Student: What is the starting design, and how does it sit on its target?

Tutor: It is a 94-residue minibinder against a protein known as Conserved domain protein.

Target: MATVILSRGALSVVAKEYYQKLDKTQEHLFAYIYHLDKGDEEQARQAFNEFIENGDLATKTRQIFLQKYREWEQWQSTQRSKQL

Starting design: VSESFYKQAKEAIQLIKLIAPIILKENPGPTPVAEVKTKDGRIFKIEVYQDKNGNIVYKAYEVKDGEEIESNTIISSDLVLLFKLLIEKIEKDQ

Computed backbone of the complex, before any changes:
């Protein structure tokens, strides 16, 4: 069975992208609360949609990252064993 | 192709396509992004680079004893196609 392993550098960039999506999620959540308080219904609705979209994207990115990181970790453990 | 490898390829494709433009913005490459290790111990390396026209291009090549095996090299701007061709090559050689 073949295995696909991402490089450490690739995983690092994915992690940075996850944090950027998380920041966007938080930004839009605060925007939603602000516009809701002001009664700006259309802007609140738009901010809520962005909050949901960025949150979903961040969650998916994190899930795949964790799977690929665990696979990379297992592969590294196997390589270190062969070096002994 | 096994169901597990197909799933791994889809996951890798999703992440590699996400990060390729970010990587290439800093360095047009080639930059290693992944490896495929077959059941029989063959290793294929996957790199991303930006060509002279600014297009994102992927290269998969087999490495044996530290050397690239040129006849097993696949180059495509379509990462899905690249993985499809790689799978076909691996299965044909079994």
């Amino acid at each position: 069975m073949a295995t696909v392993i991402l490089s450490r550098g690739a995983l690092s960039v994915v992690a940075k992208e996850y944090y950027q999506k998380l920041d966007k999620t938080q930004e839009h959540l605060f925007a939603y609360i602000y516009h809701l308080d002001k009664g700006d219904e259309e802007q609140a609705r738009q901010a809520f949609n962005e909050f949901i979209e960025n949150g979903d994207l961040a969650t998916k990115t994190r899930q795949i990252f964790l799977q690929k990181y665990r696979e990379w970790e297992q592969w590294q453990s196997t390589q270190r064993s062969k070096q002994l | 192709v096994s169901e597990s490898f197909y799933k791994q390829a889809k996951e890798a494709i999703q992440l590699i396509k996400l990060i390729a433009p970010i990587i290439l913005k800093e360095n047009p490459g080639p930059t290693p992004v992944a490896e495929v290790k077959t059941k029989d111990g063959r290793i294929f390396k996957i790199e991303v680079y930006q060509d002279k026209n600014g297009n994102i291009v992927y290269k998969a090549y087999e490495v044996k004893d530290g050397e690239e095996i040129e006849s097993n090299t696949i180059i495509s701007s379509d990462l899905v196609l690249l993985f499809k061709l790689l799978i076909e090559k691996i299965e044909k050689d079994q």

Every structure and binding outcome here is predicted from a model of the interface, not measured. The binder's first strand pairs with the target's strand around T3 to I5, continuing to S7. Its first helix lies across that strand and the target helices bearing V13, V14, I64 and K68.

Student: What does I22Y do? Binder I22 rests against target V13 and E17.

Tutor: It is predicted to weaken binding, and no reliable pose emerges. The aromatic ring may be too bulky here.

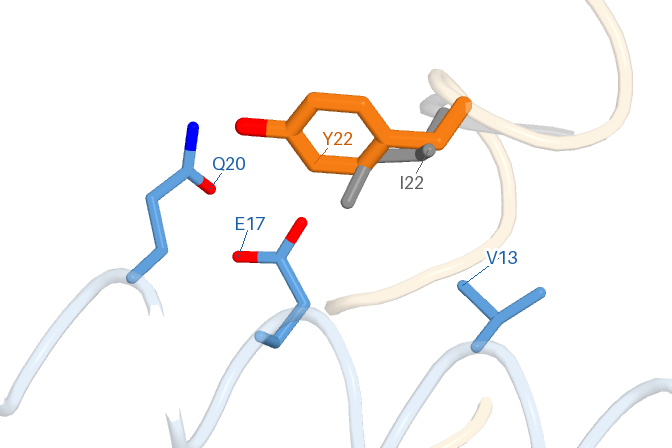
I22Y beside target V13, E17 and Q20, with the old side chain gray, the new one orange and target residues blue. The close-ups each come from a single predicted structure, whose polar contacts are dashed; only those that persist from model to model count as bonds in the text.

Student: And Q8K/E11R/A12R? Q8 touches target T3 and hydrogen-bonds to V4's backbone, E11 forms a salt bridge with target K68, and A12 grazes target V4, L6 and K68.

Tutor: The predicted effect is strongly negative, with no dependable pose. Three new positive charges near target K68 could repel it, though their roles aren't separated here.

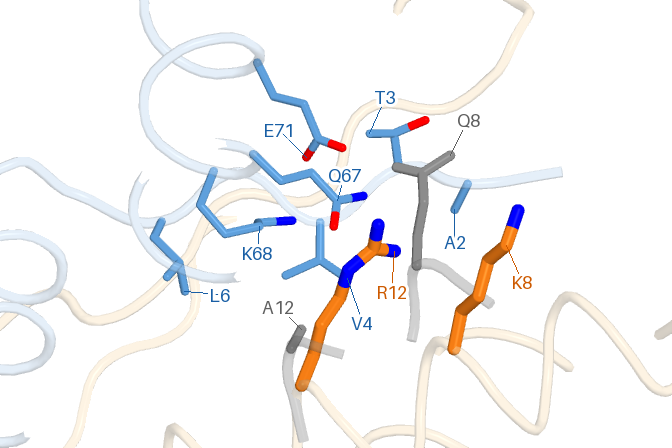
Q8K and A12R with target V4, L6, K68 and E71.

Student: What about L15K/E35K/V36I? L15 nestles among target L6, V14, I64 and K68, E35 pairs backbones with target I5, and V36 contacts target V4.

Tutor: The variant is predicted to bind far more weakly and cannot be placed confidently. Burying lysine is a plausible cost, but the other mutations may contribute.

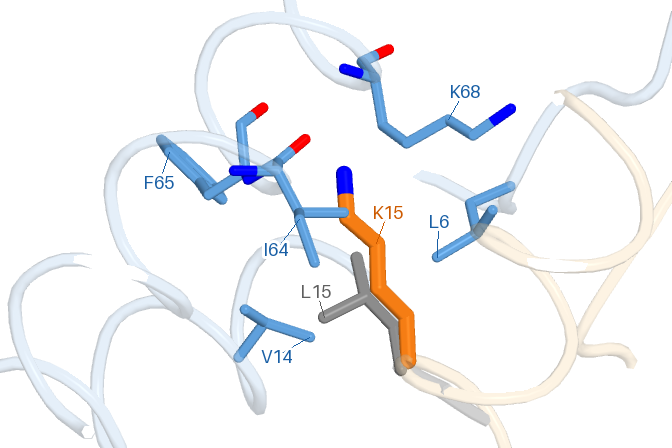
L15K, with the variant laid onto the earlier design's pose, among target L6, V14, I64 and K68.

Student: Suppose L15F alone goes into that pocket.

Tutor: It is predicted to be very damaging, leaving the pose uncertain. Phenylalanine is hydrophobic too, so size or shape is the likely problem.

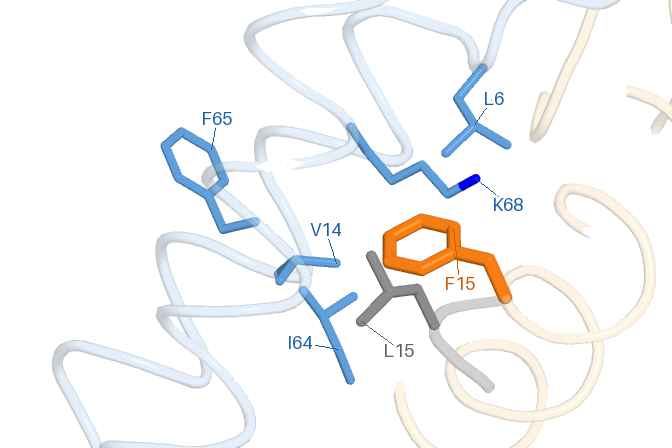
L15F among target L6, V14, I64, F65 and K68.

Student: And L15Y, replacing the same leucine?

Tutor: Binding is again predicted to weaken sharply, without a trustworthy pose. The pocket apparently accommodates neither ring.

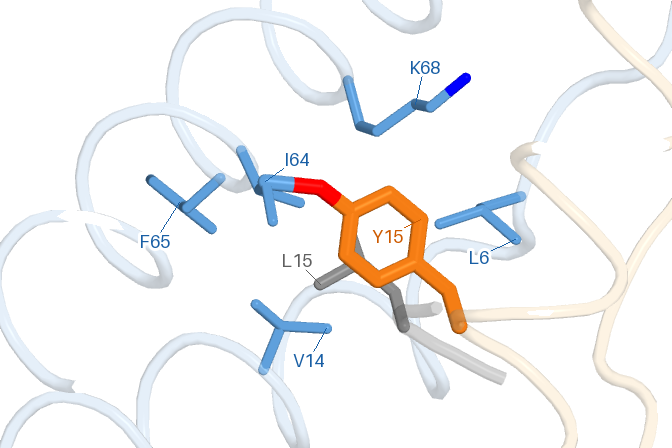
L15Y among target L6, V14, I64, F65 and K68.

Student: What of K37S? K37 pairs backbones with target T3, leans on W75 and lies near K82.

Tutor: This is predicted to strengthen binding and becomes the running best. Serine keeps the backbone pairing and gives up the W75 contact. Removing a positive charge near target K82 probably relieves repulsion.

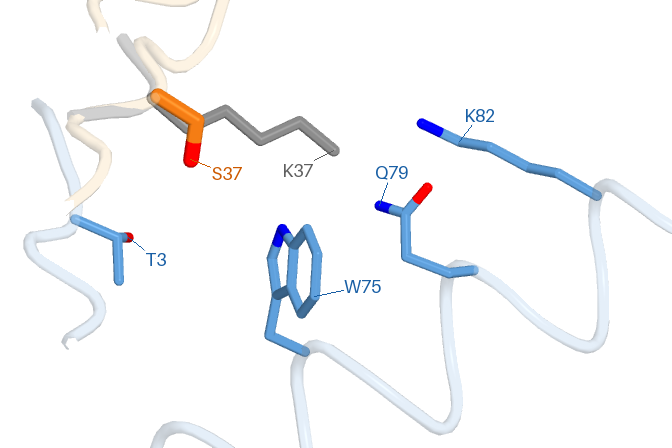
K37S with target T3, W75, Q79 and K82.

Student: With S37 in place, how does I19V fare? I19 covers target A10, V13 and V14.

Tutor: The predicted effect is negative, and the pose is unresolved. Valine is one carbon smaller and may underfill this hydrophobic patch.

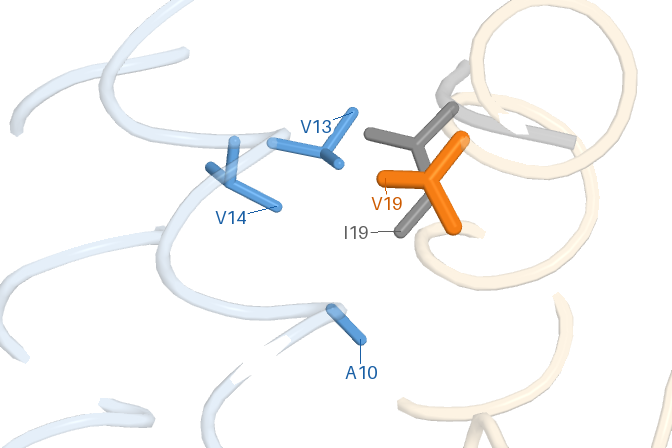
I19V facing target A10, V13 and V14.

Student: And Q14R, where the glutamine touches target I64?

Tutor: That variant is predicted to bind more weakly. Arginine still touches I64 but also meets target K60, so charge repulsion may be responsible. Elsewhere, binder I16 and A34 gain contact with target L6, while binder I23 loses target V13.

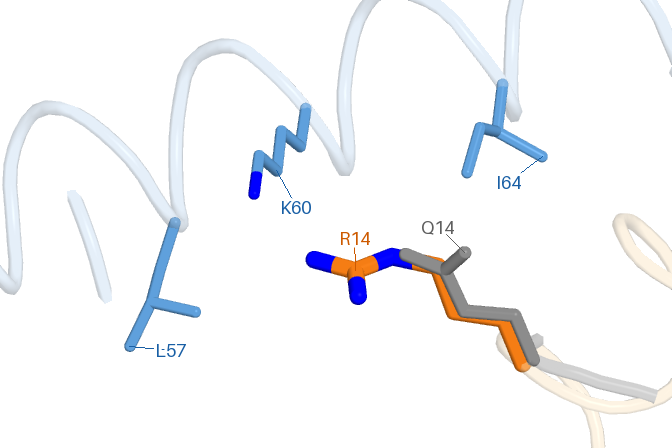
Q14R near target L57, K60 and I64.

Student: What about A12R alone? The alanine only brushes target V4, L6 and K68.

Tutor: It is predicted to be highly damaging, with no convincing pose. Alanine's light contact may conceal a cramped space, unsuited to a long cation beside target K68.

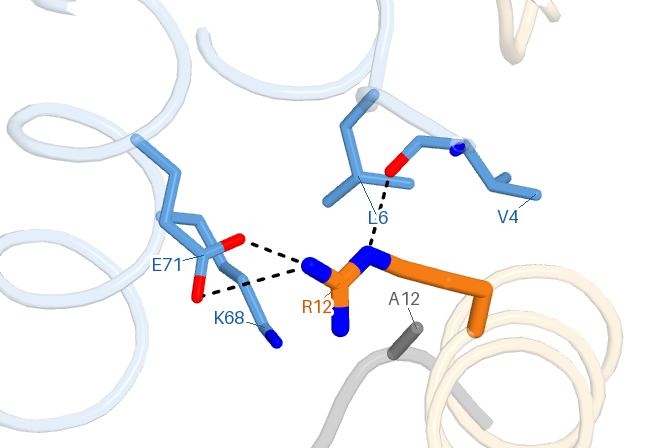
A12R with target V4, L6, K68 and E71.

Student: How about V1L/E11Q/L18M? V1 has no steady contact, E11 touches target I64 and bridges to K68 but sits near E71, and L18 touches target E17.

Tutor: Together they are predicted to be advantageous, giving a new running best. Q11 keeps I64 and K68, shedding both the salt bridge and the like charge beside E71. M18 reaches target V14 and T61 as well as E17, L1 grazes target A2, and binder K39 loses target M1. Broader packing and less repulsion could both help, but no single mutation can be credited.

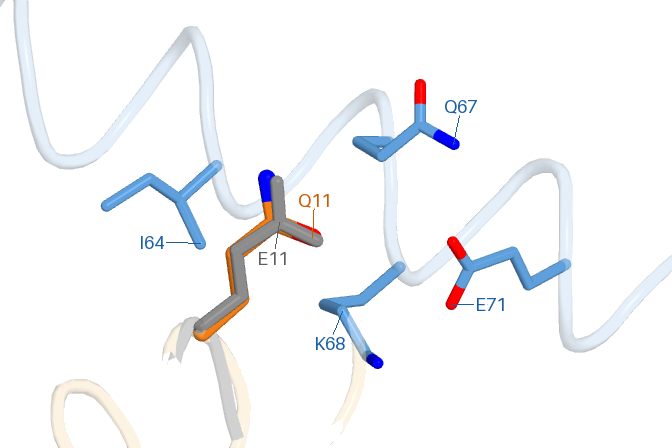
E11Q with target I64, Q67, K68 and E71.

Student: What does I19V do on this background, where I19 still covers target A10, V13 and V14?

Tutor: It is predicted to weaken binding greatly. Valine keeps V13 and V14 but misses A10, and binder Q11 and Q14 lose target I64, despite new contacts with target M1 and W75. Isoleucine's extra reach seems to help seat the helix.

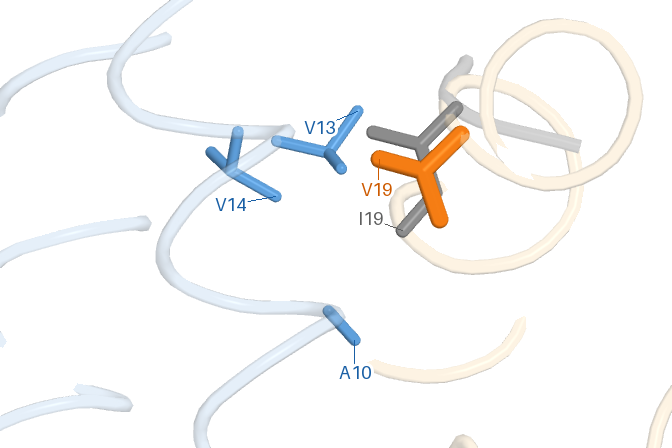
I19V against target A10, V13 and V14.

Student: And Q8L/A9V/E35I? Q8 touches target T3, V4 and E71 and hydrogen-bonds to V4's backbone, A9 skims V4, and E35 pairs with target I5.

Tutor: The predicted effect is heavily negative. L8 retains only its backbone's bond to target K68, V9 still skims V4, and I35 keeps the pairing and adds target W75. Target I64 and T61 lose helix contacts. Losing glutamine's hydrogen bond is a likely cause, though it isn't isolated.

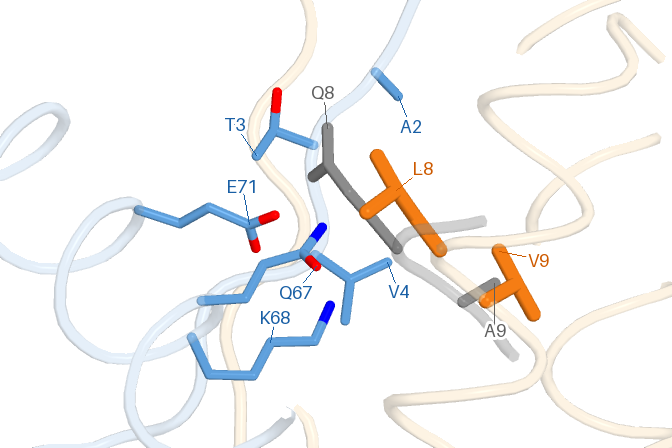
Q8L and A9V with target T3, V4, K68 and E71.

Student: What about A12F/I19E/S37A? A12 sits lightly by target V4, L6 and K68, I19 covers the A10 patch, and S37 pairs with target T3.

Tutor: Much weaker binding is predicted, and the placement is uncertain. A ring could crowd position 12, and glutamate would put charge on a hydrophobic surface. Either might suffice.

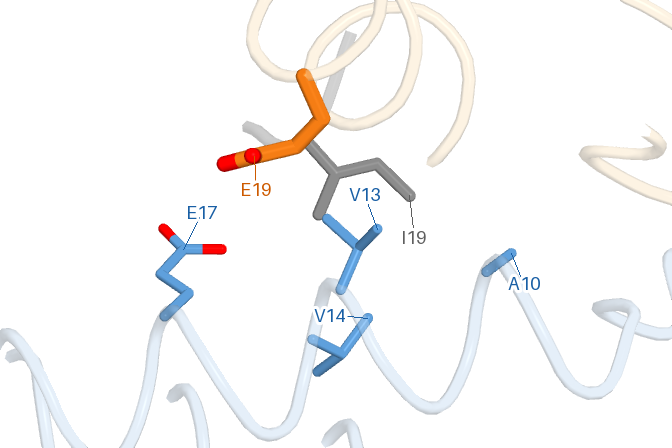
I19E facing target A10, V13, V14 and E17.

Student: And K7R? That lysine makes no lasting target contact.

Tutor: This variant is predicted to bind more tightly and takes over as the running best. R7 lies against target Q67 and forms a salt bridge with E71, although binder Q14 loses target I64. Arginine's longer reach and broad charged tip probably explain the gain.

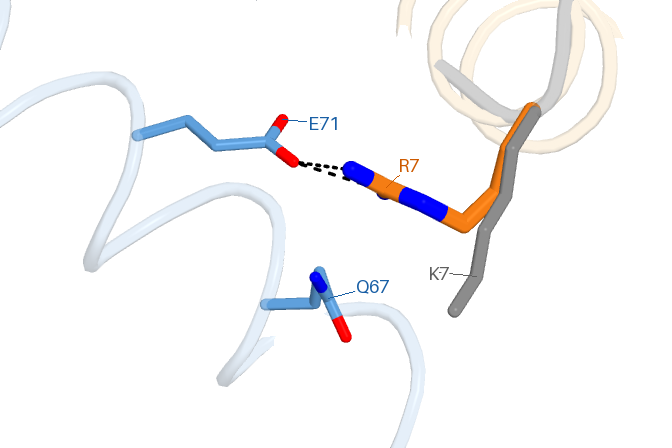
K7R with target Q67 and E71.

Student: What does Q8K do alone, replacing the glutamine that bonds to target V4 and touches T3 and E71?

Tutor: It is predicted to be severely damaging. Only the backbone bond to target K68 survives at this position. R7 also loses target Q67 and E71, and Q11 loses I64. Glutamine's amide appears to anchor this end of the helix in a way lysine cannot.

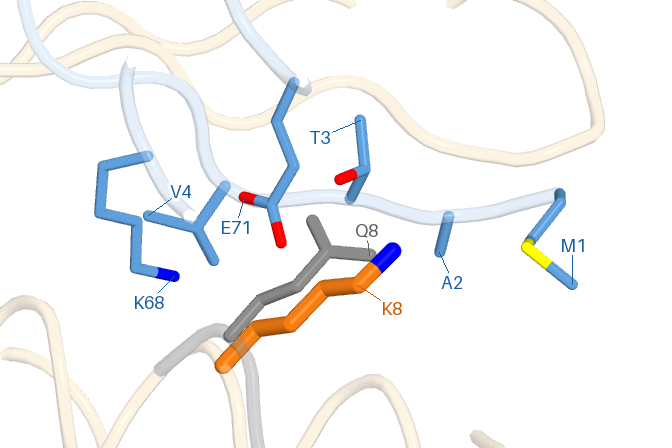
Q8K with target T3, V4, K68 and E71.

Student: And L15K alone, in the pocket of target L6, V14, I64 and K68?

Tutor: The predicted effect is strongly negative, with no credible pose. Burying a charge among hydrophobic side chains, next to another lysine, is probably costly.

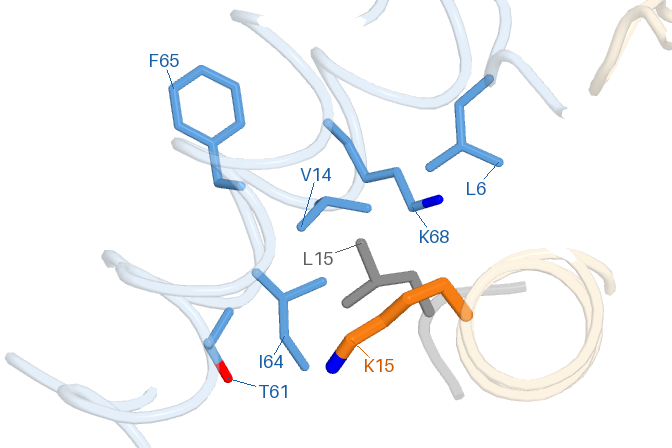
L15K among target L6, V14, I64, F65 and K68.

Student: How does Q11R/E35I/S37K fare? Q11 touches target I64 and K68, E35 pairs with target I5 and touches W75, and S37 pairs with target T3.

Tutor: It is predicted to bind much more weakly. R11 trades its packing for a hydrogen bond to target Q67, and R7 loses its salt bridge. The strand stays paired, with I35 and K37 both touching target W75. Arginines at 7 and 11 may interfere with each other, and restoring K37 undoes an earlier gain, but the shares are unclear.

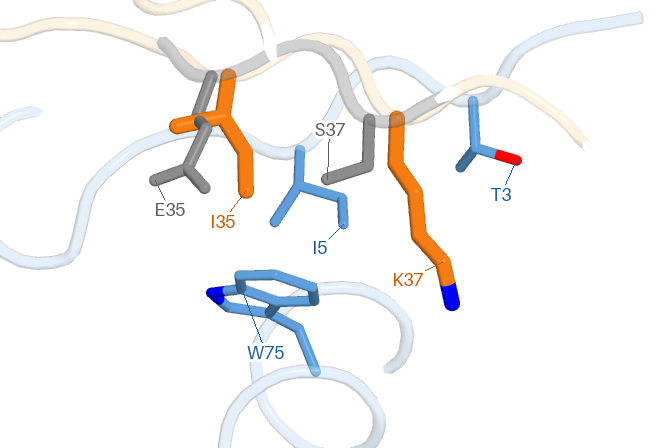
E35I and S37K with target T3, I5 and W75.

Student: What about F5E? F5 lies over target A2, T3 and V4.

Tutor: Binding is predicted to weaken considerably. Glutamate touches target M1 and hydrogen-bonds to A2's backbone, but leaves T3 and V4. R7 loses its target contacts too. The ring's hydrophobic cover seems to outweigh the new bond and added contacts with target V4 and W75 elsewhere.

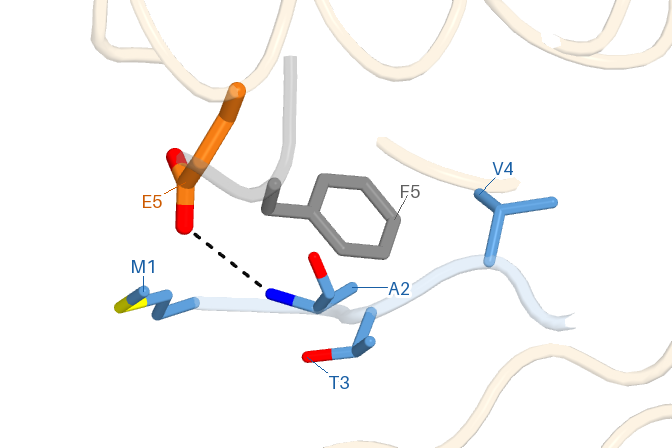
F5E with target M1, A2, T3 and V4.

Student: Which design is best overall?

Tutor: The one carrying V1L/K7R/E11Q/L18M/K37S, which has a confidently modelled interface and is predicted to bind far more tightly than the start.

Final design: LSESFYRQAKQAIQLIKMIAPIILKENPGPTPVAEVSTKDGRIFKIEVYQDKNGNIVYKAYEVKDGEEIESNTIISSDLVLLFKLLIEKIEKDQ

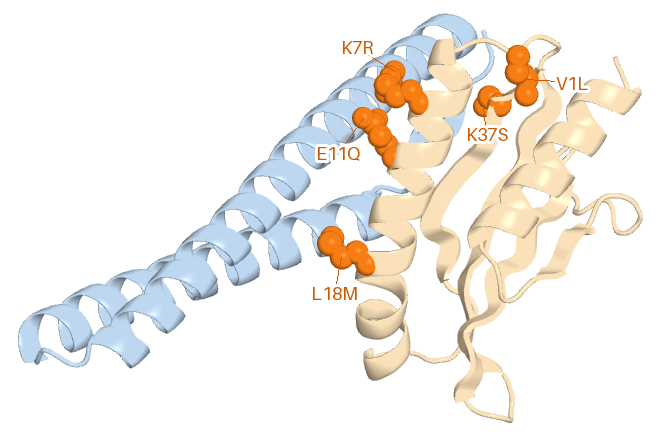
The final complex, with the target pale blue, the binder pale orange and side chains that differ from the start as orange spheres.

Student: So what does this target want from a binder?

Tutor: The predictions favor a strand bonded through binder V33, E35 and S37 to the target's backbone, beside a closely fitted hydrophobic helix face. On the binder, that means phenylalanine at 5 over target V4, leucine at 15 between target L6, V14 and I64, and isoleucines at 19 and 22 against target V13. Position 12 does best small.

Around that core, they favor glutamine at 8 for the bond to target V4, arginine at 7 for target E71, and serine over lysine at 37. Q11 and M18 are supported only as part of a group with L1. Avoid aromatic rings at 15 and tyrosine at 22, a shorter side chain at 19, charge at 5 or 15, and positive side chains crowding target K60, K68 or K82.